Researcher: The target is DNA repair protein RecO from Candidatus Hepatoplasma crinochetorum: MYKKEVLYLYYIKEYQEYEAMLYFIRPTGQKLTLRAKGFFKDESKNIHRFKISNFIKTEYFSSPLNDYGLLKTGEQILFDYKQKASHLNFINIINQLLIFTEGDLNKQFYNTIYYLFNNFDVGILNWNLNLVYLLTQILIAKDVYIELKKCVICNRNSQIASFSFEEGGLICKNDLNKNIKLMSSDLIKKIIPLFKIKNVKKINSITLSFSEEKILLSLYANYFNDVLGYQINFHW

The starting design is an 82-residue minibinder: QDTLDLTGDSNDPALAGKSQLDRVLYRAFPALKNDDDEDEDDVERERREKYGDDDDDVDDANLTPDQRAYRREFLRWMYGDQ

A model of the two together, with the target as the first chain:
């Protein structure tokens, strides 16, 4: 099928002579790989139209399953943010998440990246919240079940005192141990919407203190790196 | 007390957890009340309004001559792979 979509380009791989495979995420969160004939030739127009870390209004023919196709042309979407090292390093973390994640993401992941590109220079943007939300969307897209209604160990729905990825959800006070540290009830309340809320602007109404940011990011980073094997440096 | 209770309604044990959990969420975060999965996300809508539709499936009958030629090229190249 011939398609016109705003695609996010996160990786380029050399393919045969002068060709490239371009790796995208679609607005649905599906991954899409497009073959770009003549991409590295001196006369190539598309090498200037398709740069990593850009949203591009792209025209292409897709396979019936929308997982690969042939690139025709595109036009980069320009965002009005300053090109600072912190912005570029953060975008690189997003691209590494896409590279390390096998299979499709979801529309919340795509919409969050787009939101970030429009809001990098907005002083109220909480980068760590949005990163944690992106990580949460990876878990959701992979059908990872997280118990948010009760203690995952004893099924109690009272005296909830912590959260554990390794155990798979909420932990009550009686089931704490040396590997599961106490977490404030205020922070636990902020984990729940990360899994339930699908509107990117609504999730950004949540406020995290500096200490809450550190606790959440450490919790997610340790799980992704130590259990899921992502091998990502979450410093930018 | 620094624990969280997901109970509280004596009428409904909140075993579904849906109403009790929603009350906890909506008290803490009132802006979250109207998150409807069927509604287009605000960010998605704003992008579509600014840059046009994201997934324009052009009907094969409505392809231009250039697009038909490119479709034939695509099918020749990719047929054996799928």
């Amino acid at each position: 099928m011939y398609k016109k979509e705003v695609l996010y380009l996160y990786y380029i791989k050399e393919y045969q002579e002068y060709e490239a495979m371009l790796y995208f995420i679609r607005p649905t969160g599906q991954k899409l790989t497009l073959r770009a004939k003549g991409f590295f030739k001196d006369e190539s127009k598309n090498i200037h139209r398709f740069k990593i870390s850009n949203f591009i209004k792209t025209e292409y023919f897709s396979s019936p399953l929308n997982d690969y196709g042939l690139l025709k042309t595109g036009e980069q979407i320009l965002f009005d943010y300053k090109q600072k090292a912190s912005h570029l390093n953060f975008i690189n973390i997003i691209n590494q998440l896409l590279i390390f994640t096998e299979g499709d993401l979801n529309k919340q992941f795509y919409n969050t990246i787009y939101y970030l590109f429009n809001n990098f220079d907005v002083g109220i943007l909480n980068w760590n919240l949005n990163l944690v939300y992106l990580l949460t969307q990876i878990l959701i897209a992979k059908d990872v079940y997280i118990e948010l209604k009760k203690c995952v160990i004893c099924n109690r729905n009272s005296q909830i005192a912590s959260f554990s990825f390794e155990e798979g959800g909420l932990i009550c006070k009686n089931d704490l141990n040396k590997n599961i540290k106490l977490m404030s009830s205020d922070l636990i309340k902020k984990i729940i919407p990360l899994f339930k809320i699908k509107n990117v602007k609504k999730i950004n109404s949540i406020t995290l203190s500096f200490s809450e940011e550190k606790i959440l990011l450490s919790l997610y980073a340790n799980y992704f790196n130590d259990v899921l094997g992502y091998q990502i440096n979450f410093h930018w | 007390q620094d624990t969280l209770d997901l109970t509280g309604d004596s009428n409904d044990p909140a075993l579904a957890g849906k109403s009790q959990l929603d009350r906890v969420l909506y008290r803490a975060f009132p802006a979250l009340k109207n998150d409807d999965d069927e509604d287009e996300d605000d960010v998605e809508r704003e992008r579509r309004e600014k840059y046009g539709d994201d997934d324009d499936d052009v009907d094969d009958a409505n392809l231009t001559p250039d697009q038909r030629a490119y479709r034939r090229e695509f099918l020749r190249w990719m047929y054996g792979d799928q």

Where does it sit?

Modeller: Its early loops and first helix lie along RecO's N157 to I160 and I188 to I206. Its second helix meets the target's Y110 and Y114, and its remainder reaches the strands bearing Y2 and F61. All structures and binding outcomes here come from computation, not measurement.

Researcher: What effect is expected from the binder mutations F29->M/D81->E?

Modeller: Essentially none, so we keep the starting design as the working design. Methionine retains the target's P193 and I206 but loses K190. Position 81 has no lasting contact either way.

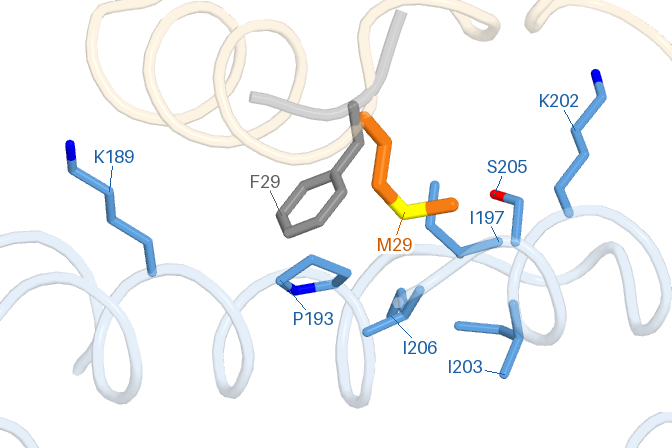
F29->M near the target's P193 and I206, with the old side chain gray, the new orange and target residues blue. Dashes in these pictures mark polar contacts in a single prediction; the text goes by what most predictions agree on, which may be fewer bonds.

Researcher: Does A31->E/V58->I/F74->Y bind more tightly?

Modeller: Yes, by prediction, and it becomes the working design. In the third helix, Y74 keeps phenylalanine's packing while its hydroxyl hydrogen-bonds to the backbone of RecO's S63. I58 additionally reaches the target's K4, and E31 only grazes the surface. Credit can't be assigned to one mutation.

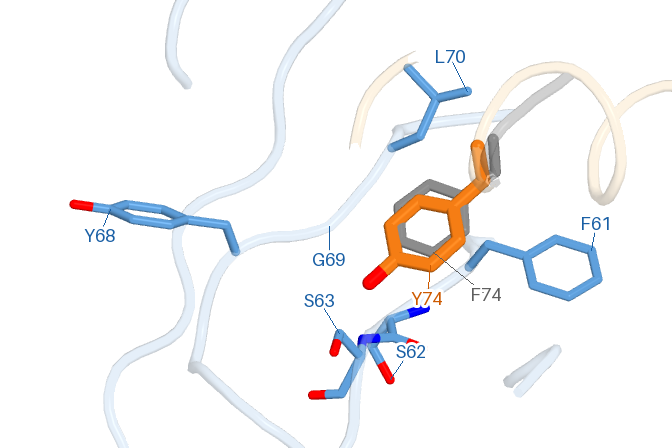
F74->Y among the target's F61, S63 and L70.

Researcher: Is binding better or worse with L6->E/L25->Y/Q67->W?

Modeller: Far worse, the model suggests, with no reliable placement of the binder. L6 normally rests against RecO's I160, L25 against I192 and P193, and Q67 against Y2. Adding charge or bulk there may be disruptive, but the culprit is unclear.

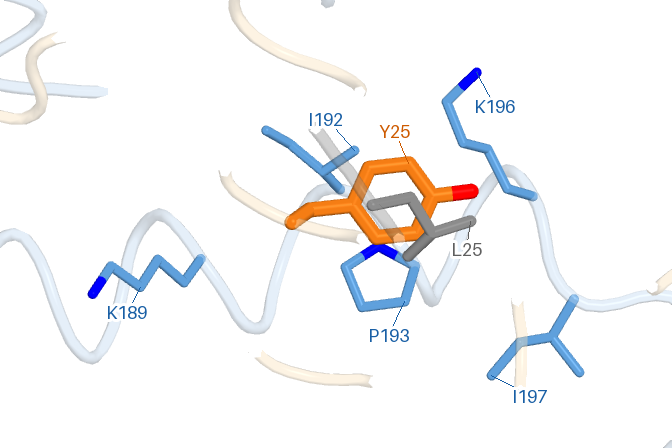
L25->Y by the target's I192, P193 and I197.

Researcher: What should D41->E/D57->E do?

Modeller: No real change is expected, so neither is kept. Both lengthen acidic loop residues. Position 41 loses its hydrogen bond to the backbone of RecO's V200, while 57 still touches M1.

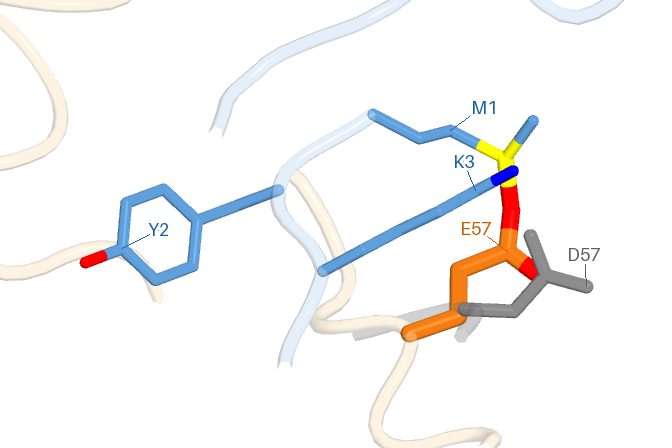
D57->E beside the target's M1 and K3.

Researcher: Does E44->Y/D54->R tighten binding?

Modeller: No, it is predicted to weaken it and is dropped. E44 gives up its salt bridge to RecO's K107, and D54 its hydrogen bond to the V6 backbone. Neither replacement finds a steady partner, which plausibly explains the loss.

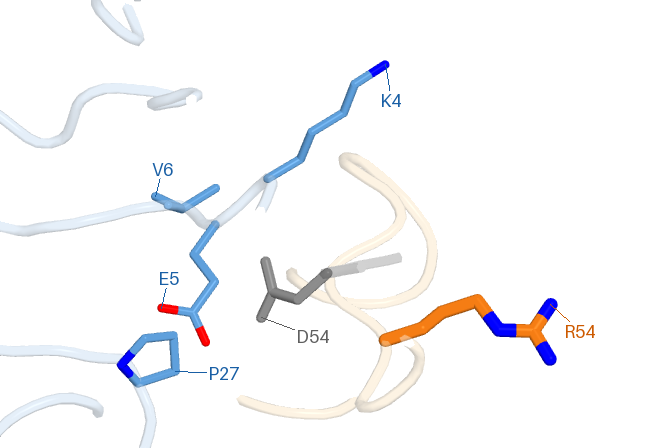
D54->R near the target's E5 and V6.

Researcher: Better or worse with Q1->K/L32->W?

Modeller: Most likely neither, and the working design stands. Tryptophan adds RecO's P193 to leucine's contacts with I197, K202 and I206, but binder L21 leaves I192 and D22 loses its salt bridge to K196, perhaps offsetting that. K1 stays free.

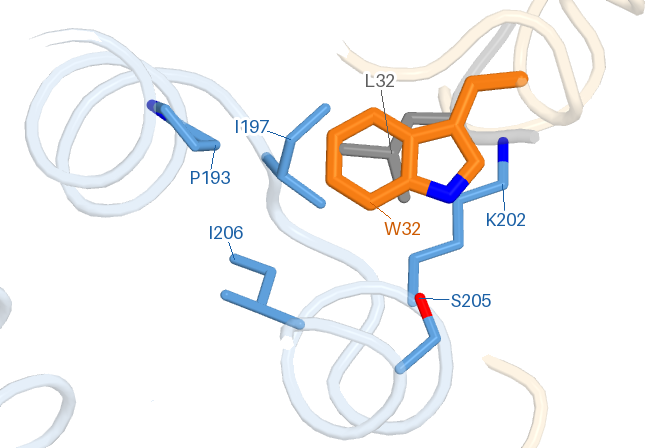
L32->W against the target's P193, I197 and I206.

Researcher: What is the expected effect of E31->Q/V43->Y?

Modeller: Diminished binding is predicted, so we discard it. Q31 gains a hydrogen bond to RecO's S205, and Y43 meets the same residues as valine, including Y114 and Y115. However, binder D41 and D42 lose hydrogen bonds to the target's V200 and N199, possibly because the ring displaces them.

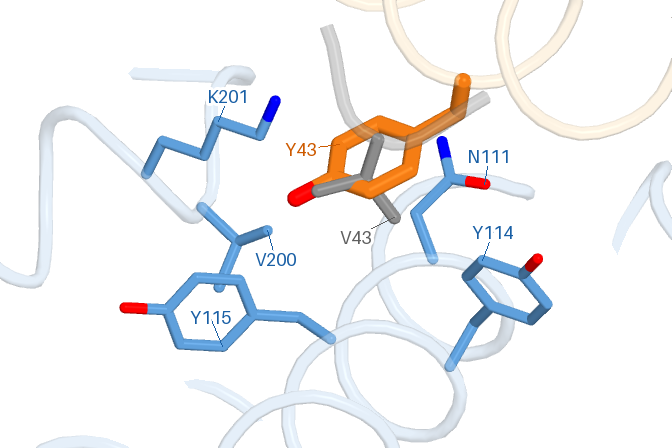
V43->Y among the target's Y114, Y115 and V200.

Researcher: Is R47->I/I58->D any tighter?

Modeller: About as tight, in the model, and it isn't adopted. Isoleucine keeps arginine's packing on RecO's V6, Y110 and Y114, suggesting the positive charge is dispensable. D58 trades backbone pairing with the target's Y2 for contact with M1.

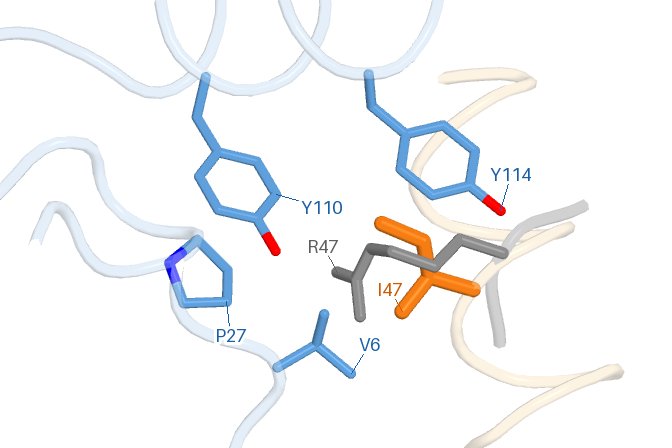
R47->I facing the target's V6, Y110 and Y114.

Researcher: Which way does E38->G/Y74->F go?

Modeller: Probably neither way, so E38 and Y74 stay. Glycine forfeits bonds to RecO's N199 and K202, and phenylalanine the bond to S63, while still packing on F61 and L70. New polar contacts from binder N34 and D57 may compensate.

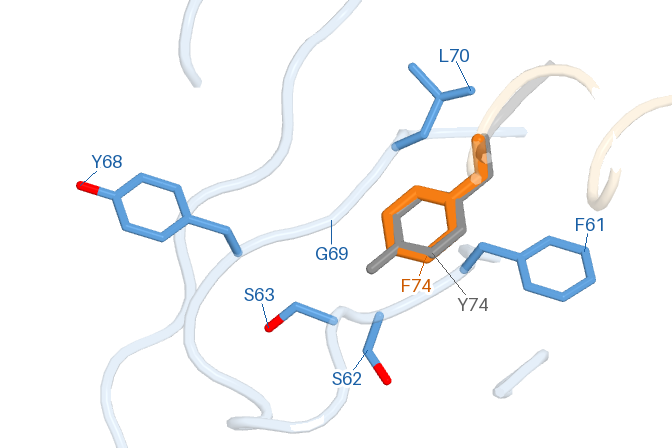
Y74->F beside the target's F61, S63 and L70.

Researcher: What do you expect from Q20->Y/D56->M?

Modeller: Weaker predicted binding, so both are set aside. Position 20 is marginal before and after. Methionine avoids aspartate's like-charge approach to RecO's E5, but sacrifices the R26 salt bridge and hardly touches anything. Binder L25 also loses the target's I192.

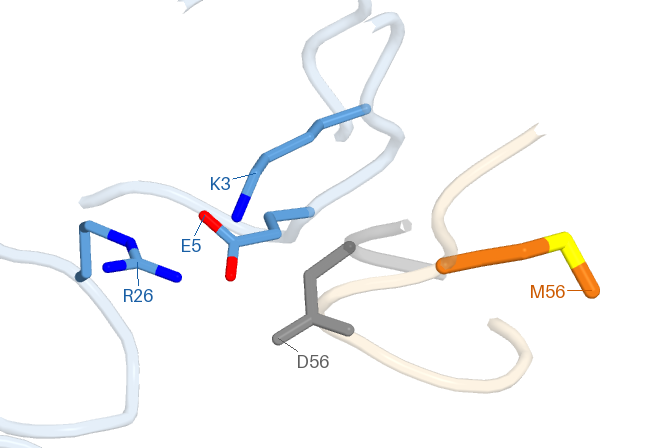
D56->M near the target's K3, E5 and R26.

Researcher: Does D54->Q/Y70->F bind more tightly?

Modeller: Yes, the prediction is tighter, making this the working design. Without its hydroxyl, the ring at 70 adds RecO's Y2, Y60 and L71 to F61, L70 and K72. Q54 only brushes the surface but removes a negative charge near the target's E5. Either could help.

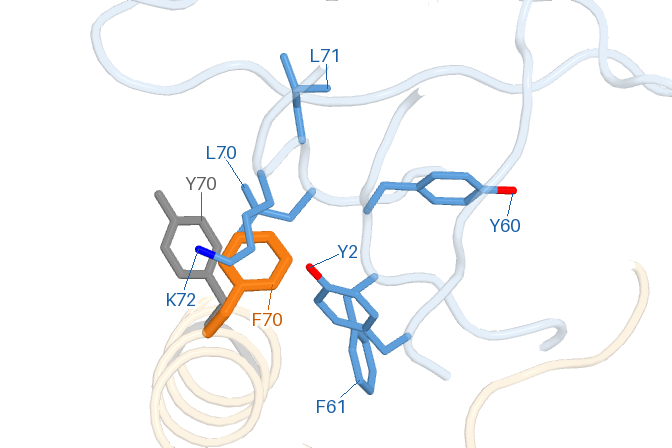
Y70->F among the target's Y2, Y60 and F61.

Researcher: Better or worse with L21->Q/R71->L?

Modeller: Most likely worse, and it is not carried forward. Position 71 touches RecO's F61 either way. In the first helix, Q21 loses the target's L148 and K196, and neighbouring L25 loses I192, so a polar amide may suit this greasy patch poorly.

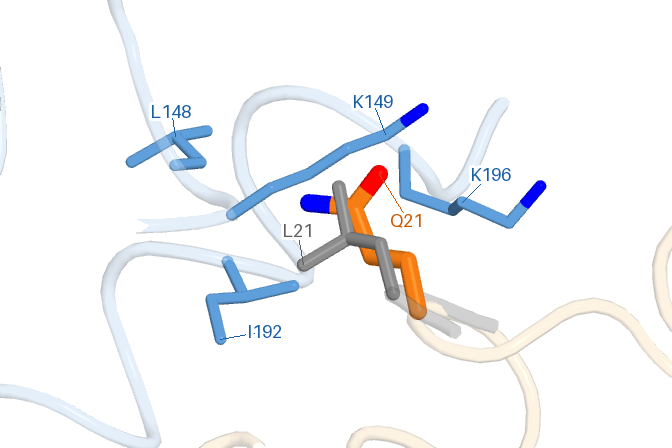
L21->Q by the target's L148, I192 and K196.

Researcher: What should R47->M/D66->E/F70->L do?

Modeller: It is expected to enhance binding, and we adopt it. Uncharged M47 still packs on RecO's V6, Y110 and Y114, while binder E44 and E46 gain hydrogen bonds to N111 and Y114. Yet E66 loses the salt bridge to the target's K72, and leucine at 70 touches less than phenylalanine, so contacts only partly explain the gain.

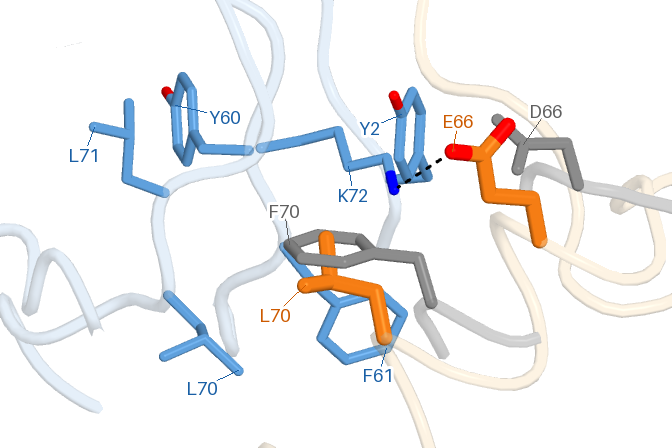
F70->L and D66->E near the target's F61 and K72.

Researcher: Is L25->I/Q54->D/L70->F tighter?

Modeller: No, less tight by prediction, so the working design is unchanged. I25 adds RecO's K196 and F70 adds L71. But Q54, which in the working design hydrogen-bonds to the target's V6 backbone, loses that bond as aspartate, and binder L21 leaves I192. Those losses may outweigh the added packing.

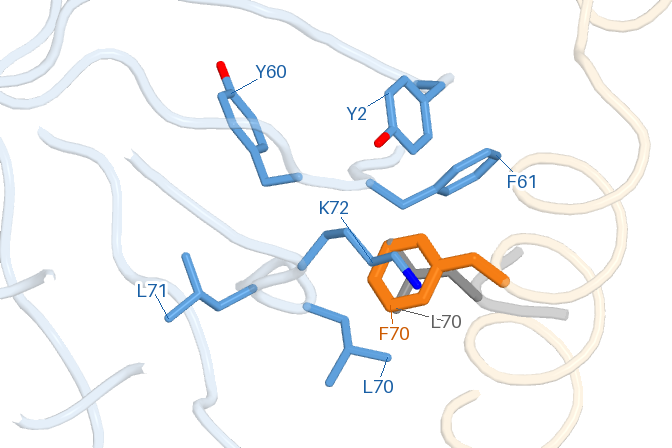
L70->F among the target's Y2, F61 and L71.

Researcher: Which way does Q20->P/I58->V go?

Modeller: Toward better predicted binding, and both are kept. Proline drops a hydrogen bond to the backbone of RecO's K149, while valine preserves the pairing with Y2. Elsewhere, binder L25 gains the target's K196, and D35 engages I197 and K198. Proline might stiffen the first helix's start, but the mutated residues' contacts don't explain the result.

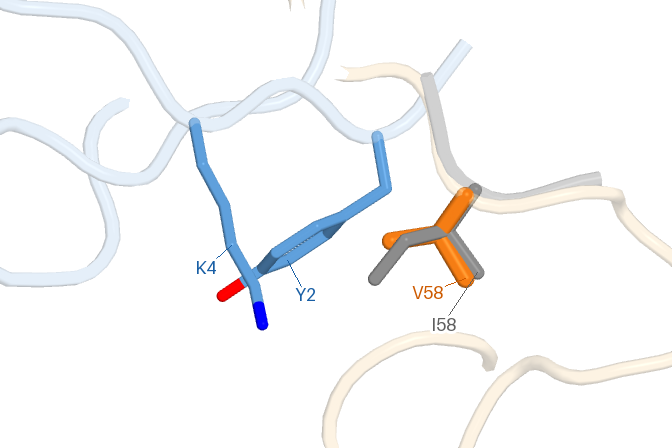
I58->V beside the target's Y2 and K4.

Researcher: What is the expected effect of L70->V/E73->D?

Modeller: Little or none, so neither is taken up. The shorter valine loses RecO's Y2 and F61 but keeps L70 and K72, and aspartate maintains the salt bridge to K37.

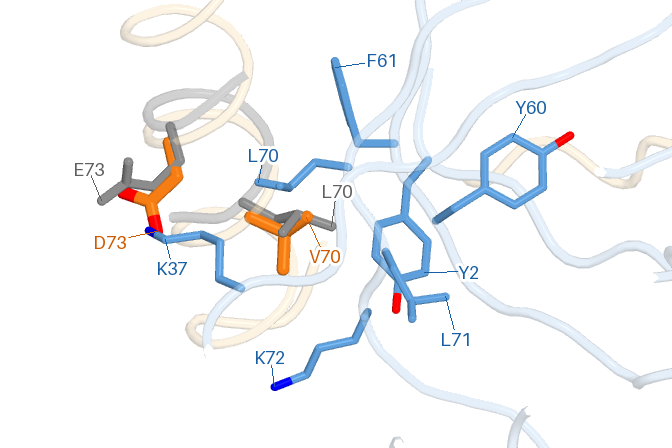
L70->V and E73->D near the target's K37, F61 and K72.

Researcher: Which design is best overall?

Modeller: The working design, carrying Q20->P/A31->E/R47->M/D54->Q/D66->E/Y70->L/F74->Y. It is predicted to bind far better than the start, with a confidently modelled interface.

Its sequence: QDTLDLTGDSNDPALAGKSPLDRVLYRAFPELKNDDDEDEDDVEREMREKYGDQDDDVDDANLTPEQRALRREYLRWMYGDQ

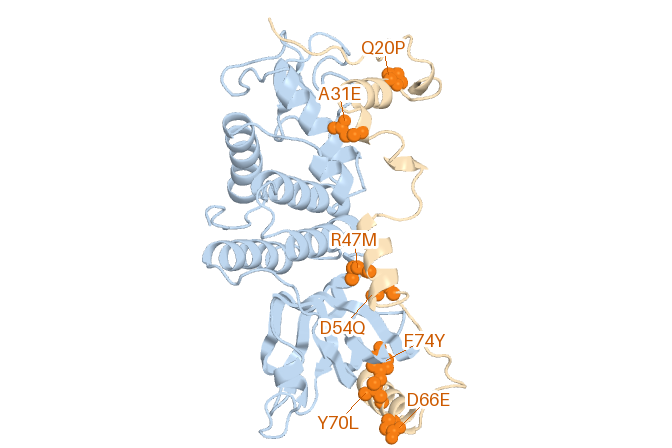
The whole final complex, target pale blue and binder pale orange, with side chains that differ from the start as orange spheres.

Researcher: So what does this target want from a binder?

Modeller: The predictions favor an extended interface with several nonpolar anchors, though mutations always came in groups, so individual preferences are inferred. Binder L4 and L6 pair by backbone with RecO's N157 to I160, as V58 does with Y2. Leucines at 21 and 25, with hydrophobic residues at 29 and 32, cover the target's I192, P193, I197 and I206.

Against RecO's Y110 and Y114, the predictions favor a compact valine at binder 43 and accept a nonpolar chain at 47. The target's F61 and L70 suit an aromatic ring at binder 74 and a hydrophobic residue at 70, which needn't be large. Around these anchors, acids at binder 22, 44 and 73 pair with the target's K196, K107 and K37, and glutamine at 54 bonds to the V6 backbone.

Changes to avoid, each seen in a variant predicted to bind less well, are polar or charged residues at binder 6 and 21, bulky rings at 25, 43 and 67, arginine at 54, and replacing the acid at 44 or 56 with a hydrophobic side chain.